# Mutating a nanobody against the Tir chaperone CesT

The surface that this nanobody covered on CesT, the Tir chaperone protein from Chromobacterium, was a largely nonpolar patch of helices and neighbouring strands, broken by a few acidic side chains. Every structure and binding outcome described here was computed, and none was measured.

Target sequence: MHDLTAFHHCAAELLRHLGFDAPQPAAGQEVVSLTVEQRFTLHLGAIDQDSWFMQADLGDALPSPSAALLERALRGNQIAARPWQPVAALDTEGRLGCWLRLPSHGVDLPMLAAALDALIAAAEDLLGQAEAALPR

Starting nanobody: QVQLQESGGGLVQPGGSLRLSCAASGSDFNIFAMGWYRQAPGKQREQVATIFSEDYTIYADSVKGRFTISRDNAKNTVYLQMNSLKPEDTAVYYCNARGFSSEGELRSSWGQGTQVTVSS

Backbone model:
Amino acid sequence: MHDLTAFHHCAAELLRHLGFDAPQPAAGQEVVSLTVEQRFTLHLGAIDQDSWFMQADLGDALPSPSAALLERALRGNQIAARPWQPVAALDTEGRLGCWLRLPSHGVDLPMLAAALDALIAAAEDLLGQAEAALPR
Amino acid sequence: QVQLQESGGGLVQPGGSLRLSCAASGSDFNIFAMGWYRQAPGKQREQVATIFSEDYTIYADSVKGRFTISRDNAKNTVYLQMNSLKPEDTAVYYCNARGFSSEGELRSSWGQGTQVTVSS
């Protein structure tokens, strides 16, 4: 994982598209993060020269997820015919979130936006199921 | 906050066409995704079509080739052209938009829904 130039460029391009300032990351910075409304934190990171990830960390909004919520999250991980399918998971500290893997090449801004949309939809579904909310 | 207004639903015979529109209004949000979901009675809400910037779109397999989503950038409005309609397309269609404010506030907004009924 030596050259982060493409990752930093794509992360900055995405952030600007979303309407944020995109200061240049430190040369070795492997993760760019956006904290959203105290509901969750979004991370875009480099795994290696061929793969990146997006992650939504729900730990602050759902610090103690119920067993029922975790079961529904696992049921949602079943393989589905979707272009982007985030995986719900607990990290090593027990924080609930979801994430997906992206190729580092062939990725353009519209693809990043589509992946982000899928990630946010998955995060909102987990939050909404805890609140049992439906569209009006 | 983003407000969404759907229109264009109605009753149509199988094989017919309808065009839905969804106009987004509201303050200072950079909308990065707009699209359509639908929900039939007793069924889960499902994604139908979503448009991202310019020419990147996603369709449910069940509507691919029959439905086309498009956007008028000047009006912050998306359209869903529905051709070759089938009885199984009968549902309430909801517009959805996602965007961020300049202050980092995420908004996922839903319209009130418009009924589409395909009846033989």

Residues are numbered sequentially along each chain, without an antibody numbering scheme. At the start, the binder's CDR1 and CDR2 lay against the target helix that carries P110, A113, A114 and D117. CDR3 reached from that helix, where its R98 formed salt bridges with target D117 and E124, across to target L34, V36 and E37. Each trial made one mutation in the best design so far, called the parent.

## CDR3 beside the target's glutamates

Trial 1 checked R107L in silico, and it looked like a wash. Binder R107 had formed a salt bridge with target E37, whereas the leucine made no lasting contact. The bridge apparently contributed little, as is common for ion pairs that compete with water. The starting design remained the parent.

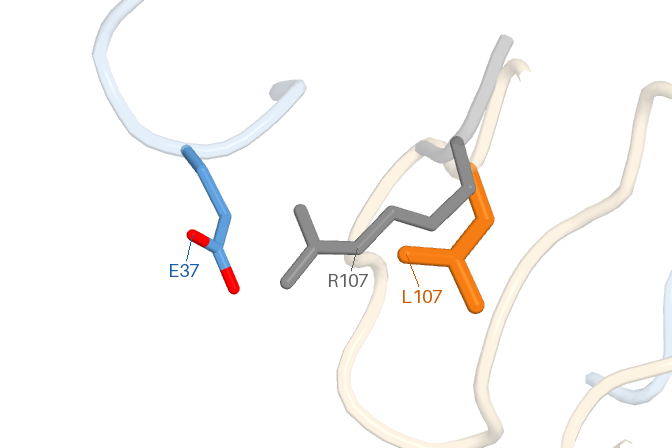
R107L beside target E37, with the old side chain in gray, the new one in orange and the target in blue. Here and below, any dashes link polar atoms that lie close in one sampled model; the text follows the consensus of the predictions, so the two can differ.

In trial 2, S108T gave a predicted interface that was likely better than the parent's. Threonine kept the serine's hydrogen bond to target E124, and binder R98 gained a hydrogen bond to the backbone of target D117. Threonine adds a methyl group and has less freedom of movement, so it may have steadied this end of CDR3. S108T was carried forward.

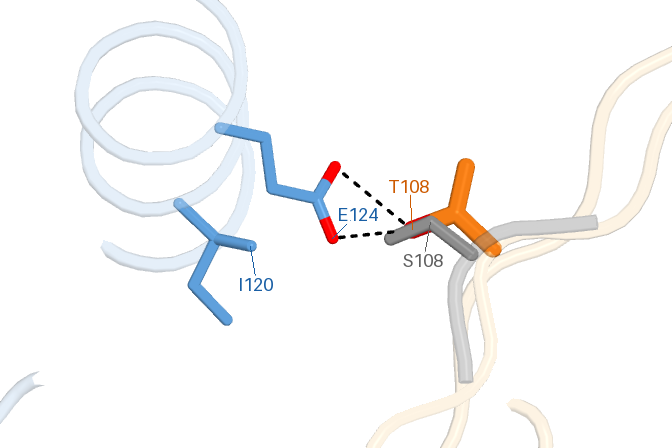
S108T with target I120 and E124.

According to the prediction in trial 3, E105R made the binder no better or worse at holding the target. Binder E105 had rested against target E37, placing two negative charges close together. Arginine removed that pairing but only grazed E37 and formed no salt bridge, which suggests that charge mattered little here. The parent was kept.

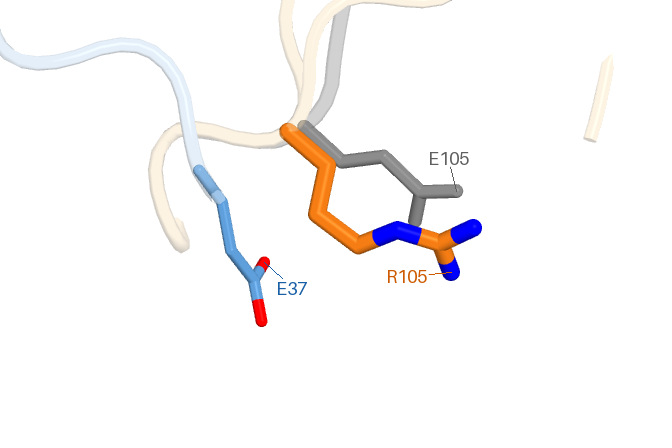
E105R with target E37.

## CDR2 along the helix

The F52H variant of trial 4 was predicted to keep the parent's affinity. Binder F52 had lain against target A113, A114 and D117, and histidine covered a slightly different patch, P110, A114 and D117. Small alanines leave room for a flat ring to lie close to a helix, and either ring seemed to serve. With no gain, F52 stayed.

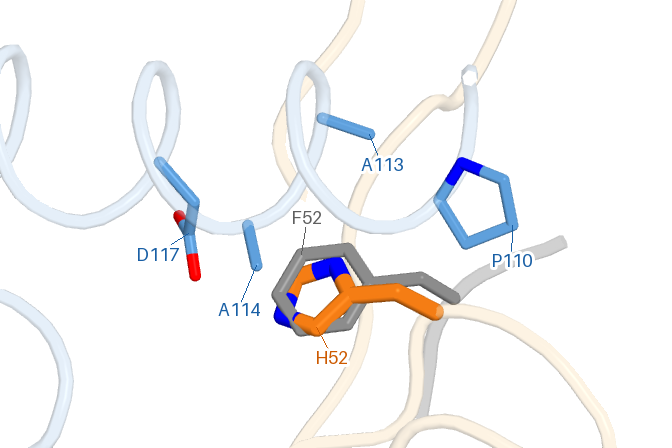
F52H with target P110, A113, A114 and D117.

In trial 5, the binder bearing S53L was expected to stick to the target far worse than the parent. The serine had only brushed target P110, while leucine pressed against H17, L109 and A113. The added contacts did not account for the loss, although a bulky side chain may have been hard to accommodate so near the helix. The mutation was dropped.

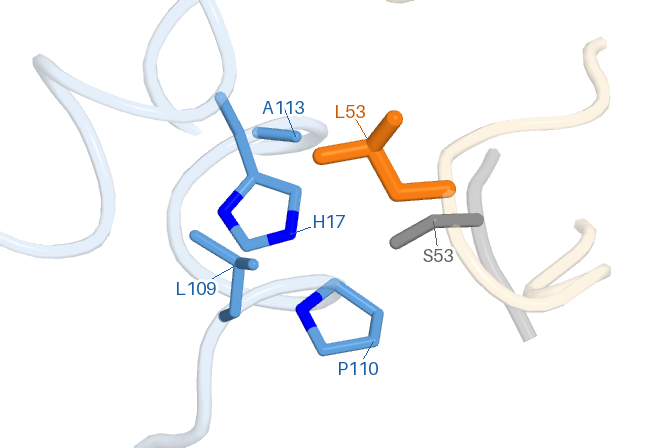
S53L with target H17, L109, P110 and A113.

Trial 6 modelled T50K, which looked like an upgrade. Binder T50 had scarcely reached target D117, but the longer lysine lay against it and formed a salt bridge. Since D117 was surrounded by binder residues, it was probably partly shielded from water, a setting in which a positive partner is especially valuable. T50K joined S108T in the parent.

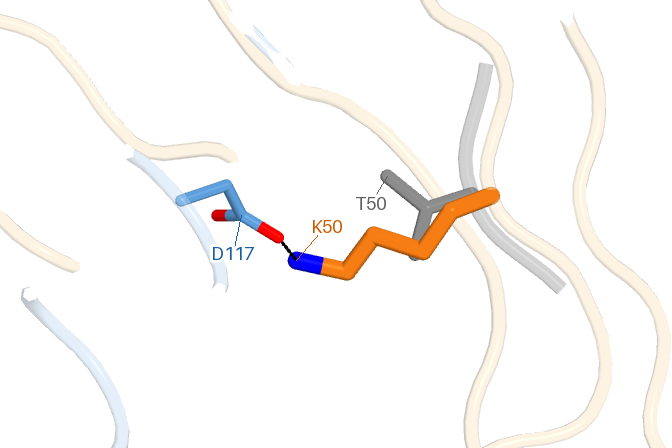
T50K with target D117.

## The strand edge and CDR1

With G104I in trial 7, the computed interface was likely worse than the parent's. This CDR3 glycine had made only glancing contact with target F20, V36 and E37. Isoleucine settled against F20 and L34, and its backbone formed a hydrogen bond with that of E37. However, binder R98 lost contact with target A121, and binder L106 with target V36. Making room for a branched side chain may have disturbed the rest of the loop, and G104 was retained.

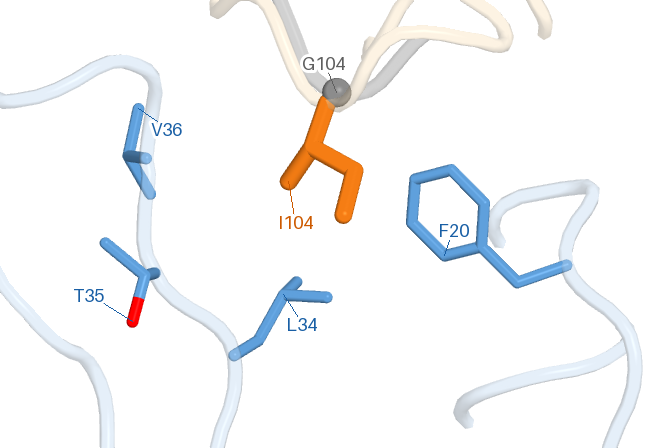
G104I with target F20, L34, T35 and V36.

The prediction for trial 8 was that F29Y left the binder's hold on the target unchanged. Neither phenylalanine nor tyrosine at this CDR1 position touched the target consistently, so the added hydroxyl presumably had nothing to offer the interface. The parent stayed as it was.

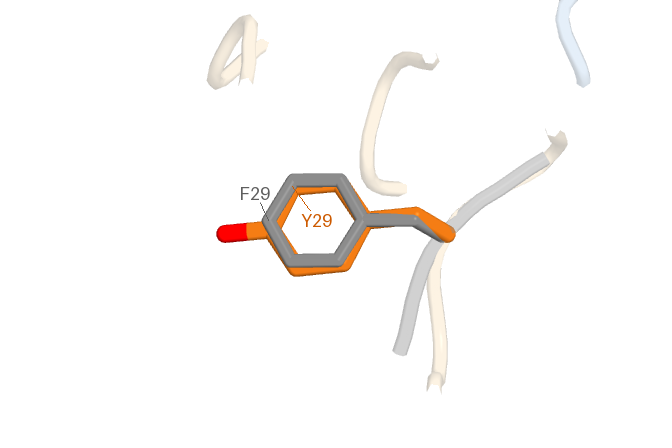
F29Y, with no target residue near enough to be drawn.

In trial 9, the L106F variant was predicted to lose affinity. In the parent, this CDR3 leucine nestled among target V36, F40 and I120 and made a backbone hydrogen bond to R39. Phenylalanine kept V36 and I120 but lost F40 and the hydrogen bond, and binder R98 lost its bond to the backbone of target D117. Both side chains are hydrophobic, so the likely difficulty was shape, with a broad, rigid ring fitting less well than leucine. L106 stayed.

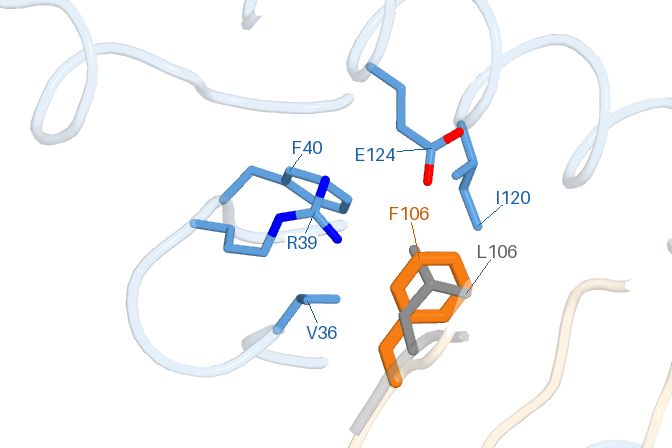
L106F with target V36, R39, F40, I120 and E124.

## CDR2 around target P110 and A114

The binder bearing Y56I, in trial 10, was predicted to grip the target far less well than the parent. Binder Y56 had covered target P110, M111 and A114 while forming a hydrogen bond with W84. Isoleucine, shorter and without a polar group, kept only P110. Elsewhere, binder R98 lost contact with target A121, and binder E105 came close to the like charge of target E37. Hydrophobicity alone seemed insufficient here, and the mutation was discarded.

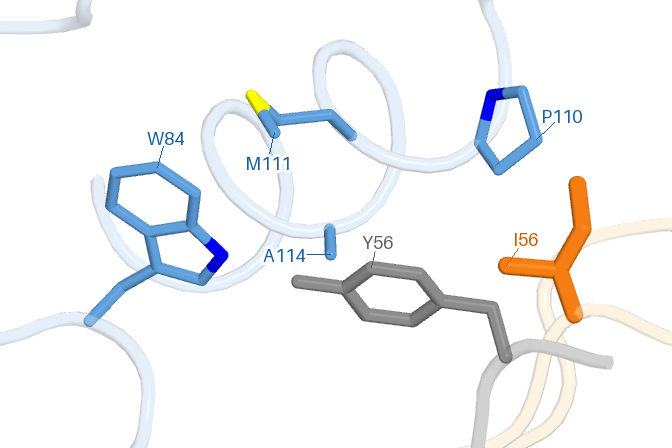
Y56I with target W84, P110, M111 and A114.

Trial 11 checked Y56R in silico, and it looked like a large downgrade. Arginine still touched target P110 and M111 and added a salt bridge with D108, but it gave up A114 and the hydrogen bond to W84. Binder E105 again approached target E37, and binder R98 lost its bond to the D117 backbone. The new ion pair apparently could not replace what the ring and hydroxyl had supplied, so Y56 remained.

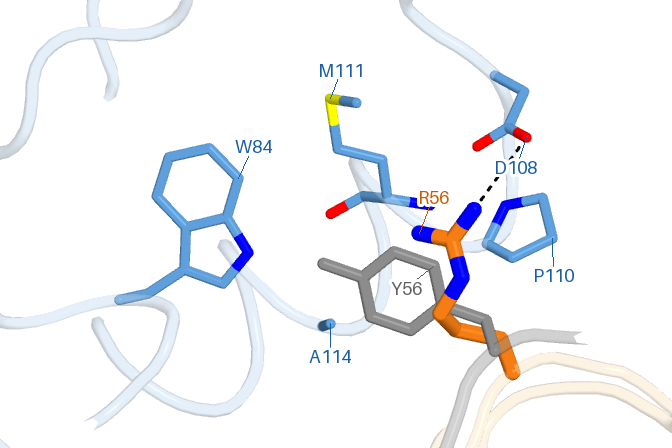
Y56R with target W84, D108, P110, M111 and A114.

For F52M in trial 12, the modelled interface was likely worse than that of the parent. Methionine touched the same target residues as phenylalanine did in this parent, P110, A113, A114 and D117, so the contacts did not explain the result. Given that histidine had been tolerated, a flat ring may suit this surface better than a flexible chain. F52 was kept.

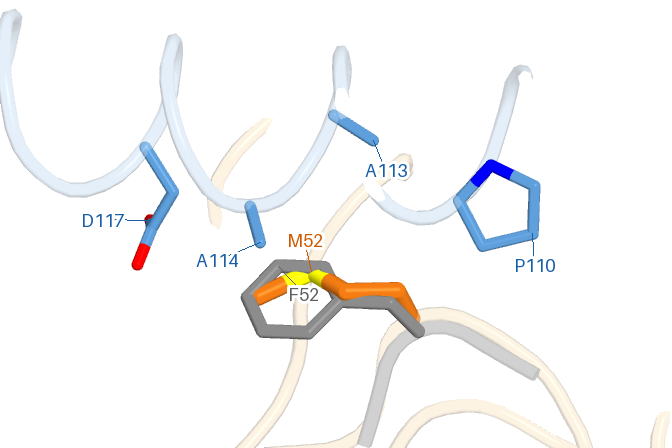
F52M with target P110, A113, A114 and D117.

According to the prediction in trial 13, F52R made the binder far worse at holding the target. The variant could not be placed reliably on CesT, so there were no new contacts to compare with those of phenylalanine. A long, charged chain plausibly fitted poorly over the target's proline and alanines, even with acidic D117 nearby. The parent was unchanged.

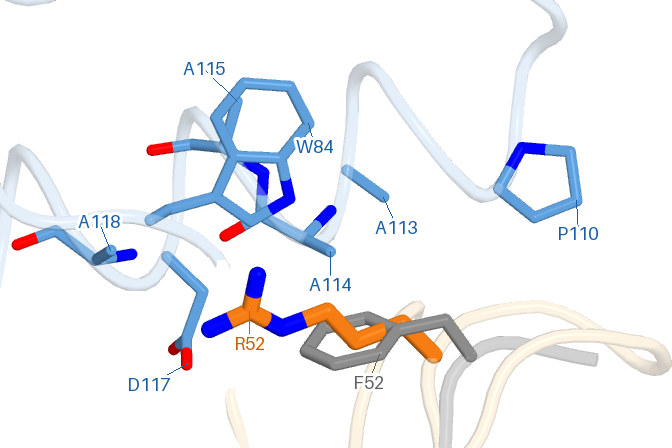
F52R laid onto the earlier design's pose, with target residues including W84, P110, A113, A114 and D117.

## CDR3 and CDR2 across the footprint

The R107S variant of trial 14 was predicted to gain affinity. In this parent, binder R107 no longer had a stable contact with the target, and serine made none either. The only contact change was that binder L106 lost target V36, which did not explain the gain. Leucine had been neutral here in an earlier parent, so removing arginine may not be the whole story, and a small polar residue may have suited the loop. R107S was carried forward with T50K/S108T.

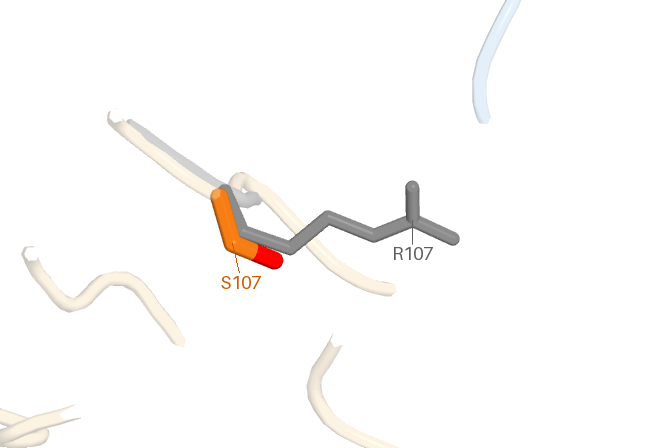
R107S, with no target residue close enough to be shown.

In trial 15, the binder bearing Y56S was expected to stick less well than the parent. Serine kept target P110 but lost M111, A114 and the hydrogen bond to W84. Binder F52 and S53 also came away from P110, and the binder's framework residue R45 lost its hydrogen bond to the backbone of target A130. The predicted loss was smaller than with isoleucine or arginine, but a hydroxyl without the ring's reach still seemed inadequate. Y56 was retained.

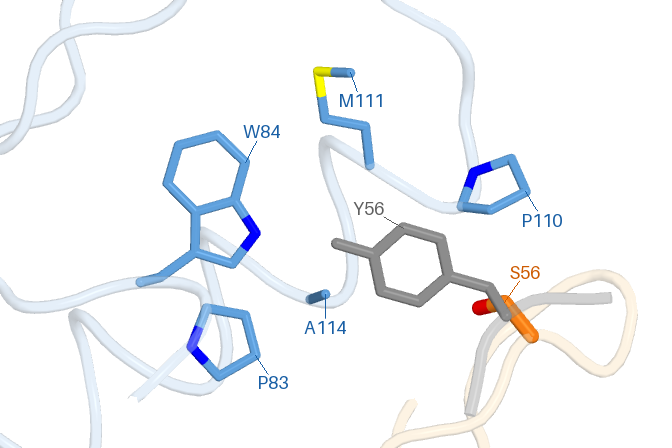
Y56S with target P83, W84, P110, M111 and A114.

Trial 16 modelled F100Y, which looked like a severe downgrade. Binder F100, in CDR3, had sat in a hydrophobic pocket of target L18, F20, L34, V36 and I120. Tyrosine touched only L18, G19 and F20, and the binder shifted on the target. Binder R98 gained packing against target D117, and binder E105 met target T35 and hydrogen-bonded to the E37 backbone. Meanwhile, binder N30 and K50 lost their packing against target G19 and D117, respectively, and binder R45 lost its bond to target A130. Burying a hydroxyl among nonpolar side chains is costly, which probably displaced the ring. The mutation was rejected.

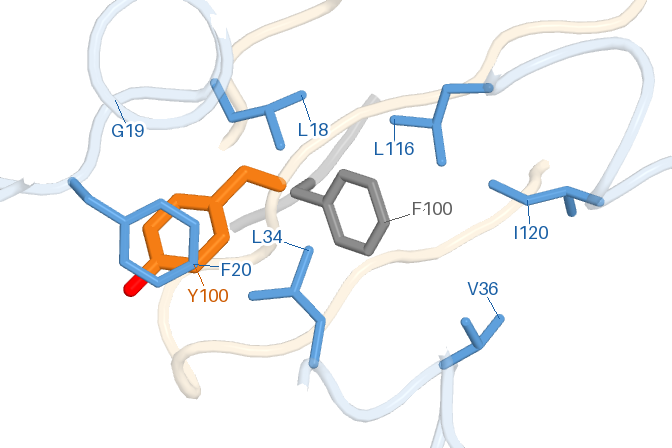
F100Y with target L18, G19, F20, L34, V36, L116 and I120.

## The whole interface

The best design was T50K/R107S/S108T. It was predicted to bind far better than the starting nanobody, and its interface was modelled with confidence.

Final sequence: QVQLQESGGGLVQPGGSLRLSCAASGSDFNIFAMGWYRQAPGKQREQVAKIFSEDYTIYADSVKGRFTISRDNAKNTVYLQMNSLKPEDTAVYYCNARGFSSEGELSTSWGQGTQVTVSS

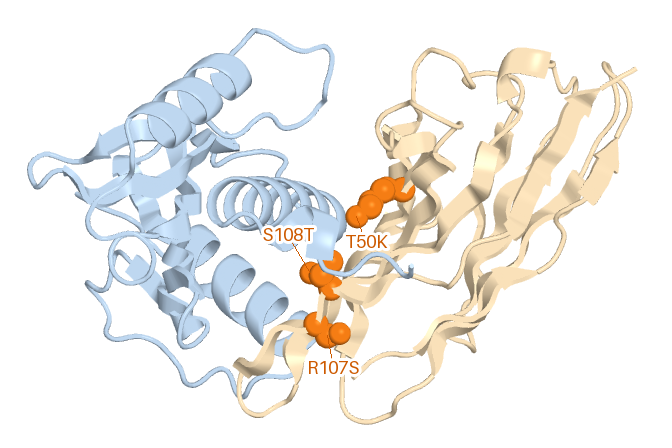
The final complex, with the target in pale blue, the binder in pale orange and the side chains changed by T50K/R107S/S108T as orange spheres.

On this target, the predictions favored a binder that paired with the acidic residues of the helix and fitted the nonpolar surface around them. Binder K50 and R98 supplied positive charge to target D117, while R98 and the hydroxyl of T108 engaged target E124. For packing, the binder did best with phenylalanine at 100 in the hydrophobic pocket, leucine at 106 against target F40 and I120, a flat ring at 52 over the alanines, and tyrosine at 56 to cover target P110, M111 and A114 and reach W84.

The predictions also favored small residues at binder positions 53, 104 and 107, and showed little reward for positive charge near target E37. They argued against a hydroxyl on the ring at 100, a bulky ring at 106, large hydrophobic side chains at 53 or 104, and giving up the ring at 52 or 56, even in exchange for a new salt bridge.